Mutating an antibody against nascent polypeptide-associated complex protein

The target is archaeal nascent polypeptide-associated complex protein, possibly a single domain of it: MMPGIDPKKMQALMKQMGIKQEEIDAIRVIIEKEDENIVIENPSVIKVNMSGSESWQITGDSKIEEKGISTEDISIVMEKTGVSEGEARKALEDSKGDLSEAIMGLSEE

The starting antibody Fv, with its heavy and light chains each numbered sequentially, is: VH: QVQLVQSGAEVKKPGASVKVSCKAFGYTFTSHRIHWVRQAPGQGLEWVGWINPKNGNTNYAQKFQGRVTMTRDTSISTAYMELSRLRSDDTAVYYCARDYKSFGALDIWGQGTMVTVSS VL: DIQMTQSPSSVSASVGDRVTIACRASESIRFFLNWYQQRPGKAPQLLIYAANRLQSGVPSRFSGSGSGTDFTLTINSLQPEDFATYYCQQSLKIPLTFGGGTKLEIK

Here is the predicted structure of the unmutated complex.
Amino acid sequence: MMPGIDPKKMQALMKQMGIKQEEIDAIRVIIEKEDENIVIENPSVIKVNMSGSESWQITGDSKIEEKGISTEDISIVMEKTGVSEGEARKALEDSKGDLSEAIMGLSEE
Amino acid sequence: QVQLVQSGAEVKKPGASVKVSCKAFGYTFTSHRIHWVRQAPGQGLEWVGWINPKNGNTNYAQKFQGRVTMTRDTSISTAYMELSRLRSDDTAVYYCARDYKSFGALDIWGQGTMVTVSS
Amino acid sequence: DIQMTQSPSSVSASVGDRVTIACRASESIRFFLNWYQQRPGKAPQLLIYAANRLQSGVPSRFSGSGSGTDFTLTINSLQPEDFATYYCQQSLKIPLTFGGGTKLEIK
Repeated sequence: MMPGIDPKKMQALMKQMGIKQEEIDAIRVIIEKEDENIVIENPSVIKVNMSGSESWQITGDSKIEEKGISTEDISIVMEKTGVSEGEARKALEDSKGDLSEAIMGLSEE
Repeated sequence: QVQLVQSGAEVKKPGASVKVSCKAFGYTFTSHRIHWVRQAPGQGLEWVGWINPKNGNTNYAQKFQGRVTMTRDTSISTAYMELSRLRSDDTAVYYCARDYKSFGALDIWGQGTMVTVSS
Repeated sequence: DIQMTQSPSSVSASVGDRVTIACRASESIRFFLNWYQQRPGKAPQLLIYAANRLQSGVPSRFSGSGSGTDFTLTINSLQPEDFATYYCQQSLKIPLTFGGGTKLEIK
């Protein structure tokens, strides 16, 4: 008997092997690294439990963001200080993502 | 040492305009935004707007848009707020205040200028 | 506009008491929350900025806490000069908005 890949048959086989799957309805996934974040918007997220060992399968388009530096934080610095986007980003990088330090550091005196 | 000194009290009739001055001492006038905040008798604090003395840019609370004008003269380190078409509910103490390092915390305040609008 | 709600509107206390004043924002203001003291007939004075940072020259009996929408000003061991009105203010978004104030009265 040649097995076909039927979603219901696959789920049944995985359940027989002690593998449980749950689809997670997520808006985004953030993978936080030491110096940057990987952000996946509108991802497909499946939680897999294999005999008590949990794993997550994530698919979608990713982008790199500076850790602790978001477009929102950049916008806040620009609005508060009047500097360019590049200057705001640099100030946030120099302050290691500390928003208040970036704002006050860009202000003289 | 660092201070903001405002012009004196004013009594106005409805429909008139008032212009309040705010002179800065002891710091670089162009390095900090100046905010204007008012307080009606027995009431809380209400933000009117700010001016950036470096470039003259302003931002006004929507409630005052079209009636308020904020200006400055950098040669004498002085900010101004003019409020037109005065009505009785504009009766308040008007404060100027300095922005702390662009944070929006107001670290130095003028002594206040009482503006009374009465018929 | 971000609405700032203070509670209580007034409180009676004695010298030496510990007092807390609450401030709630209608939406997250992160840490962009400042506290002011206003004595009768005087301009407000900045006490705390960025939620928990004490302004230079302010006694250490004043402290601030909170983030997001819920904030607290705490005054430990009240002194006679602390009887005043206290205001919170958000500085994240234009227009800047103040709480309604909390009047601290001597008991």

Every structure and binding outcome here comes from computation, with nothing measured in a lab.

Problem: What does light L92V, in CDR-L3, do to the starting design, our first reference?

Solution: It is predicted to weaken binding. Light Leu92 rests against target Ile76, and the shorter valine may not reach it, though the variant cannot be placed reliably.

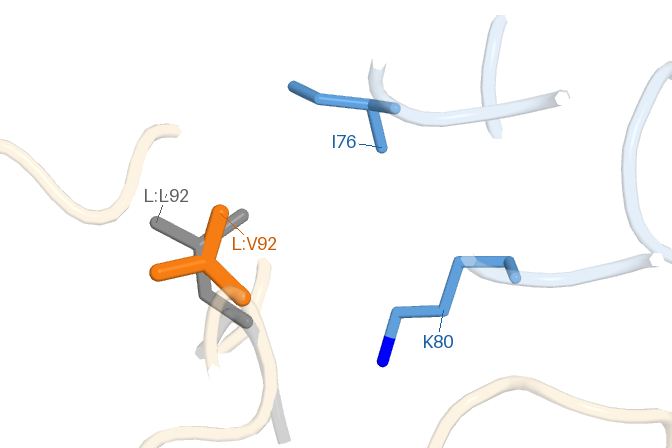
Light L92V near target Ile76 and Lys80, with the old side chain gray, the new one orange and target residues blue. Throughout, dashed lines are the polar contacts of just the one model drawn; some don't hold up in repeat predictions, and the text doesn't count them.

Problem: How does heavy Y27H/K101W, in CDR-H1 and CDR-H3, fare?

Solution: Predicted binding weakens. Heavy His27 loses tyrosine's faint contact with target Glu109. Heavy Trp101 keeps lysine's packing against target Met104 and backbone hydrogen bond to Ser107, and adds packing against Ser107 and Glu108. These contacts do not explain the decline.

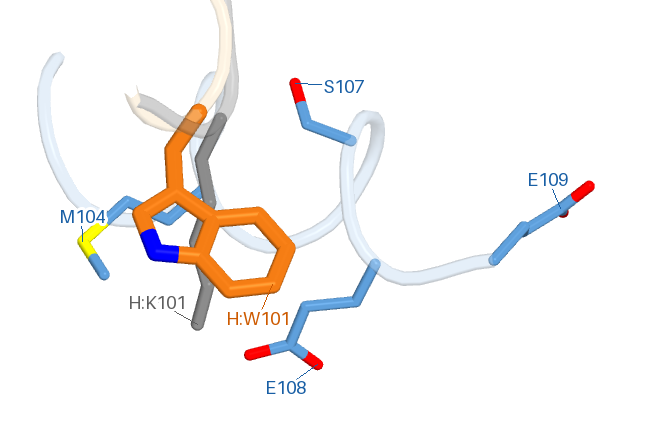
Heavy K101W beside target Met104, Ser107 and Glu108.

Problem: What about heavy K101V/S102W, both in CDR-H3?

Solution: The pair is expected to weaken binding. Both original residues hydrogen-bond to target Ser107, and heavy Ser102 also sits against target Thr81. Tryptophan may crowd that spot, but the new arrangement is uncertain.

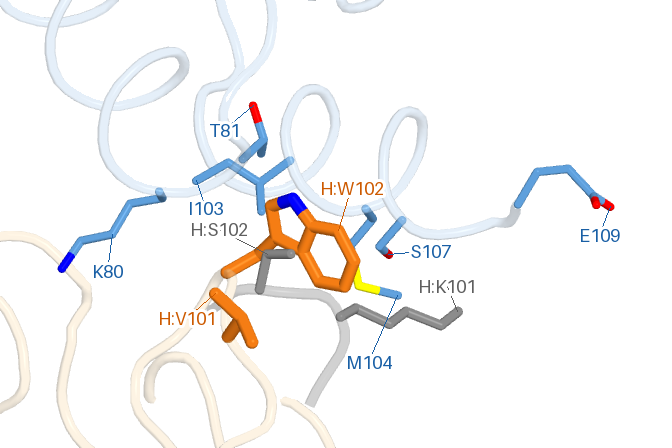
Heavy K101V/S102W near target Thr81, Met104 and Ser107.

Problem: What is the effect of heavy S31A, in CDR-H1?

Solution: Predicted binding is essentially unchanged, and the reference stays. Serine and alanine both only graze target Glu109, so the hydroxyl probably contributes little.

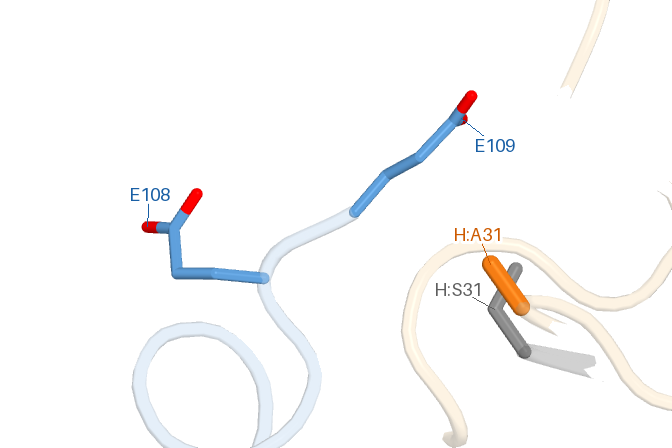
Heavy S31A near target Glu108 and Glu109.

Problem: How does heavy S31D/S102P compare?

Solution: It is predicted to weaken binding, and its placement is unclear. Heavy Asp31 could repel target Glu109, while heavy Pro102 has no hydroxyl to offer target Ser107. Either might be responsible.

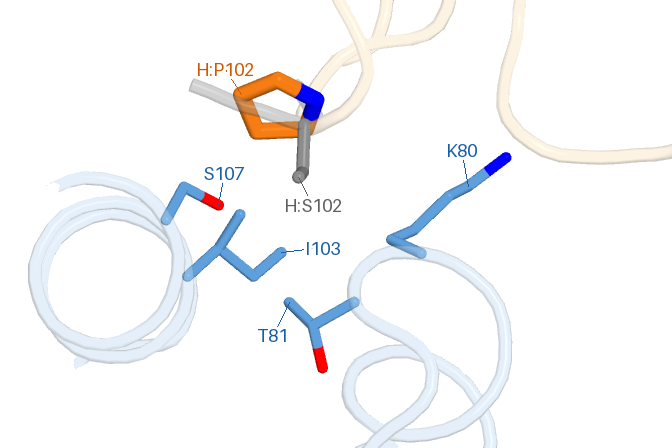
Heavy S102P beside target Thr81 and Ser107.

Problem: What happens with heavy H32K and light F32E, in each chain's first CDR?

Solution: Predicted binding weakens sharply, leaving no dependable pose. Heavy His32 only brushes target Glu109, whereas light Phe32 nestles among target Ile76, Lys80, Leu99 and Ile103. A charge in that largely hydrophobic patch is a plausible cause, though it is not tested alone.

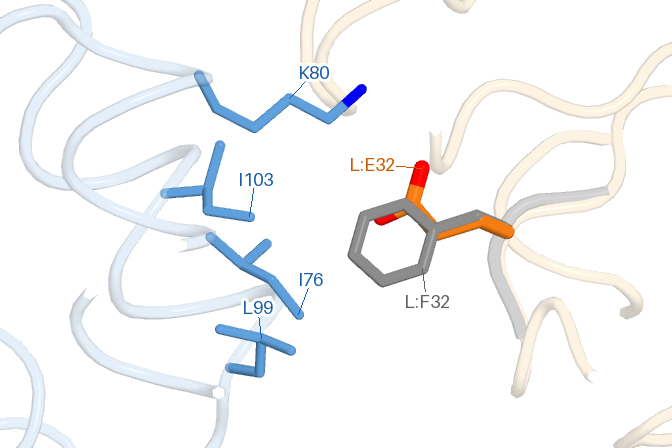
Light F32E, overlaid on the reference pose, among target Ile76, Lys80, Leu99 and Ile103.

Problem: What comes of heavy H32S with light I94T, in CDR-L3?

Solution: The pair is predicted to strengthen binding and becomes the reference. The contacts do not show why. Neither new residue consistently touches the target, and heavy Tyr100 even loses its packing against target Met104.

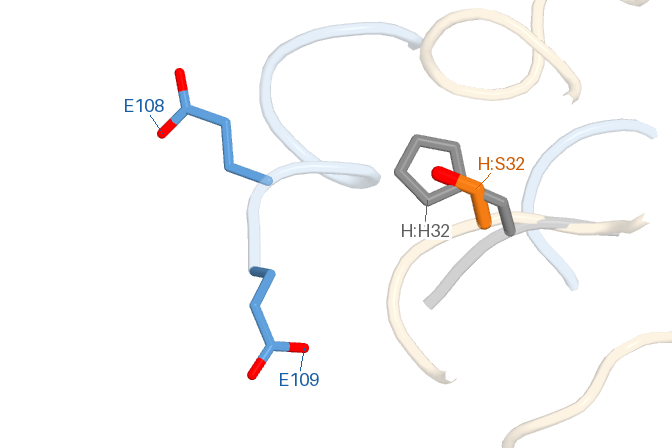
Heavy H32S near target Glu108 and Glu109.

Problem: How does light S91K, in CDR-L3, fare?

Solution: It is expected to weaken binding greatly. The backbone of light Ser91 hydrogen-bonds to target Lys80. The variant has no trustworthy pose, but a long, positive side chain could crowd or repel that lysine.

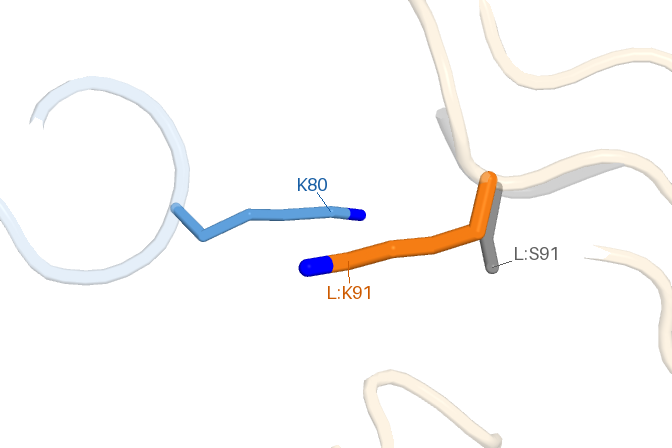
Light S91K, overlaid on the reference pose, beside target Lys80.

Problem: What does heavy F103L, in CDR-H3, do?

Solution: It strengthens predicted binding and is carried forward. Heavy Phe103 lies against target Ser100 and Met104, with a backbone hydrogen bond to Lys80. Leucine instead contacts target Ile103 and Met104, while the backbone of light Leu92 picks up a bond to target Lys80. The smaller, branched side chain may fit this hydrophobic helix face better.

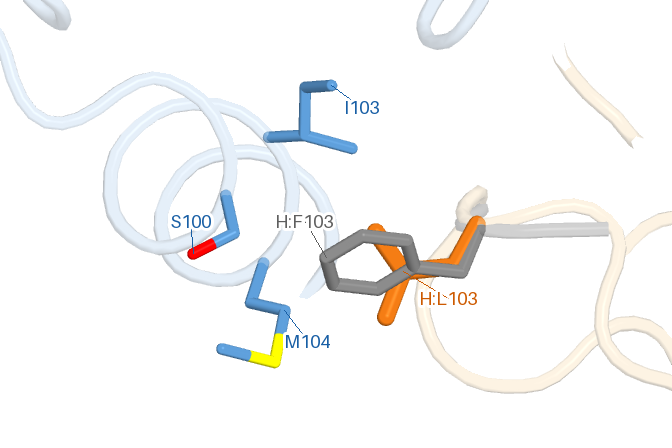
Heavy F103L beside target Ser100, Ile103 and Met104.

Problem: What about light R53I/L92Q, in CDR-L2 and CDR-L3?

Solution: Binding is predicted to weaken markedly, and the pose is unresolved. Light Arg53 hydrogen-bonds to target Ser100 and forms a salt bridge with Glu101, neither of which an isoleucine side chain can do. Polar glutamine may also suit target Ile76 less well than light Leu92 does.

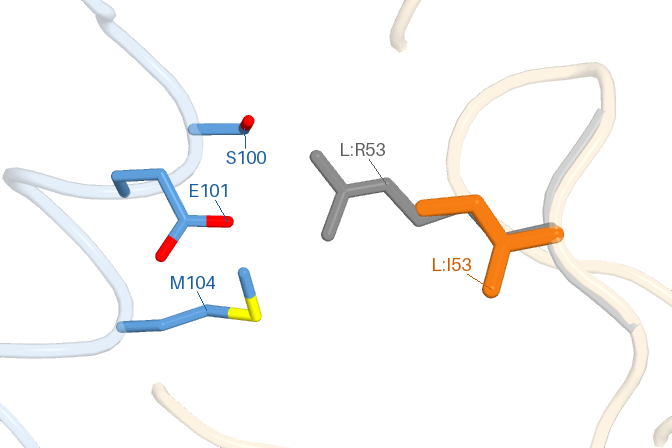
Light R53I, overlaid on the reference pose, near target Ser100 and Glu101.

Problem: How does heavy S102P/L103F compare?

Solution: This variant is predicted to weaken binding substantially. Proline trades serine's hydrogen bond to target Ser107 for packing against Lys80, Thr81, Ile103 and Ser107. Neighboring heavy Lys101 loses its hold on target Met104 and Ser107. Phenylalanine keeps leucine's partners but reverses a favorable mutation, so both changes may contribute.

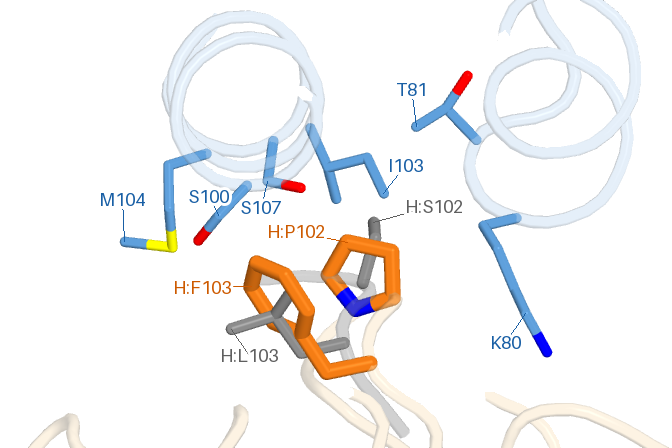
Heavy S102P/L103F near target Thr81, Ile103, Met104 and Ser107.

Problem: What happens with heavy S102W and light F32W?

Solution: Predicted binding weakens steeply, with no reliable placement. The hydroxyl that bonds to target Ser107 is gone, and the patch around target Ile76 and Leu99 may lack room for a ring larger than phenylalanine's.

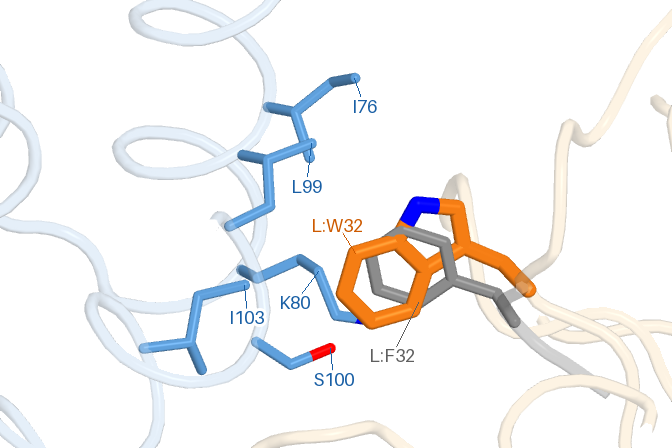
Light F32W among target Ile76, Lys80, Leu99 and Ile103.

Problem: What comes of heavy S32H with light R53F?

Solution: Together they are expected to weaken binding greatly. Heavy position 32 makes no lasting contact either way, while light Phe53 gives up arginine's bonds to target Ser100 and Glu101. That loss is a likely cause, though the histidine also undoes part of a favorable pair.

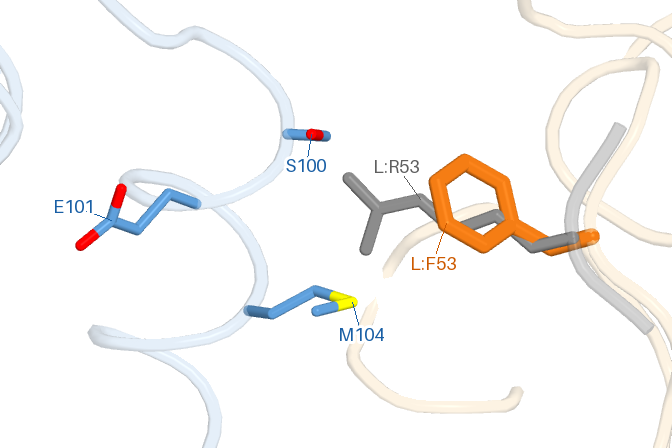
Light R53F near target Ser100, Glu101 and Met104.

Problem: What does heavy S102L do?

Solution: It is predicted to weaken binding. Leucine packs against target Thr81 and Ser107 but loses serine's hydrogen bond. Heavy Lys54 gains a salt bridge to target Glu108, and heavy Leu103 reaches target Ser100. However, hydrogen bonds disappear from heavy Arg33, heavy Lys101 and light Leu92 to target Glu79, Ser107 and Lys80, respectively. The added contacts apparently cannot repay those losses.

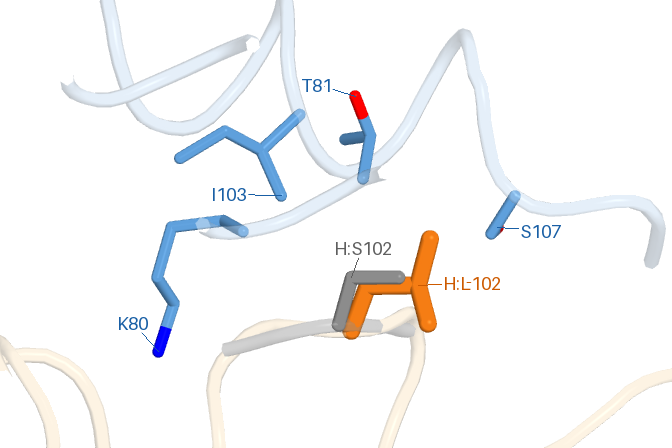
Heavy S102L beside target Thr81 and Ser107.

Problem: How does heavy S102T with light S91I fare?

Solution: Modelled binding weakens sharply, and the pose is uncertain. In the reference, heavy Ser102 bonds to target Ser107 and light Ser91 to target Lys80. Threonine keeps a hydroxyl, but both replacements branch close to the backbone, where space may be tight.

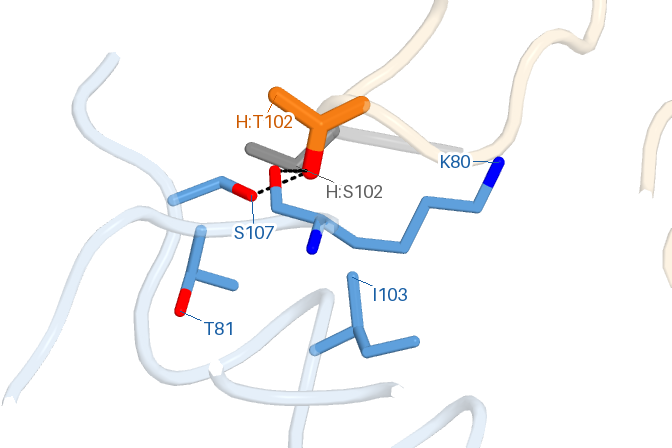
Heavy S102T near target Lys80, Thr81 and Ser107.

Problem: What about heavy L106F and light L96Y, in each chain's third CDR?

Solution: This pair is predicted to strengthen binding and becomes the reference. Neither leucine consistently reaches the target, nor does heavy Phe106. Light Tyr96 adds a hydrogen bond to target Lys80 as light Leu92 loses its own. The tyrosine hydroxyl may be the better partner, but neither mutation is tested alone.

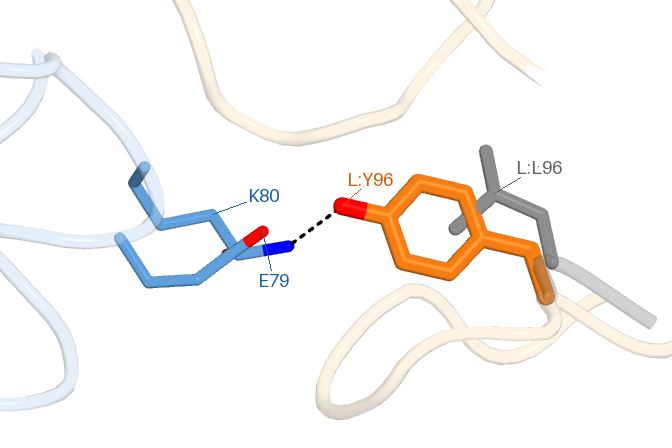
Light L96Y near target Glu79 and Lys80.

Problem: What is the effect of light S91D?

Solution: It weakens predicted binding considerably. The backbone bond to target Lys80 survives, and heavy Leu103 gains one too. Yet light Phe31 and Arg53 lose target Ser100, and light Phe32 loses target Ile103. Although its charge complements lysine, aspartate may shift the surrounding loops.

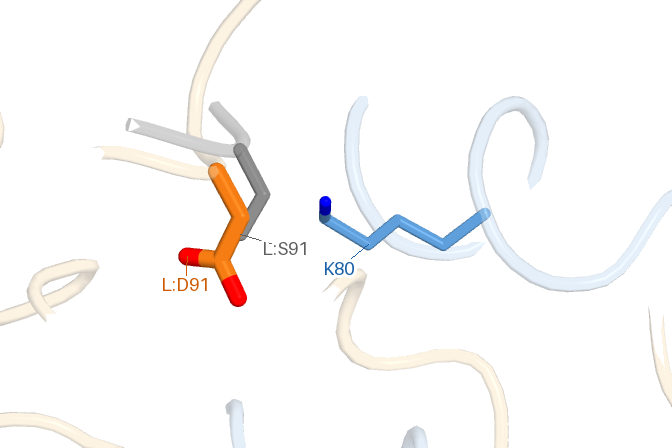
Light S91D beside target Lys80.

The best design overall carries heavy H32S/F103L/L106F and light I94T/L96Y. It is predicted to bind far more strongly than the start, with moderate confidence in the modelled interface.

Its sequence is: VH: QVQLVQSGAEVKKPGASVKVSCKAFGYTFTSSRIHWVRQAPGQGLEWVGWINPKNGNTNYAQKFQGRVTMTRDTSISTAYMELSRLRSDDTAVYYCARDYKSLGAFDIWGQGTMVTVSS VL: DIQMTQSPSSVSASVGDRVTIACRASESIRFFLNWYQQRPGKAPQLLIYAANRLQSGVPSRFSGSGSGTDFTLTINSLQPEDFATYYCQQSLKTPYTFGGGTKLEIK

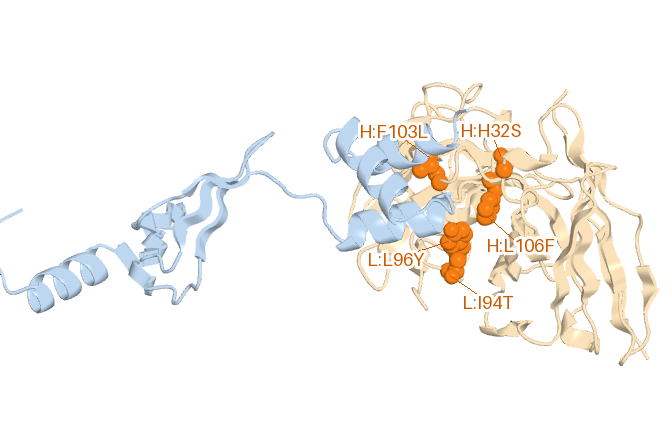
The final complex, with the target pale blue, the binder pale orange and side chains that differ from the start as orange spheres.

The predictions favor a binder that covers the hydrophobic faces of the target's helices. Light Phe32 sits among target Ile76, Lys80, Leu99 and Ile103, with light Phe31 on target Leu99 and light Leu92 on target Ile76. At heavy position 103, leucine is preferred to phenylalanine against target Ile103 and Met104.

Polar partners surround this packing. Light Arg30 and Arg53 pair with target Asp73 and Glu101, respectively. Target Lys80 hydrogen-bonds with light Tyr96 and the backbone of light Ser91, while heavy Arg33 holds the target backbone at Glu79 and Lys80. Heavy Ser102 and the backbone of heavy Lys101 engage target Ser107.

The models favor keeping small serines at heavy 102 and light 91, since every variant replacing either fares worse. They also argue against shortening light Leu92 and, from paired mutations only, against adding charge or bulk at light Phe32 or making light Arg53 hydrophobic. Extra packing appears to be a poor trade when it costs existing hydrogen bonds.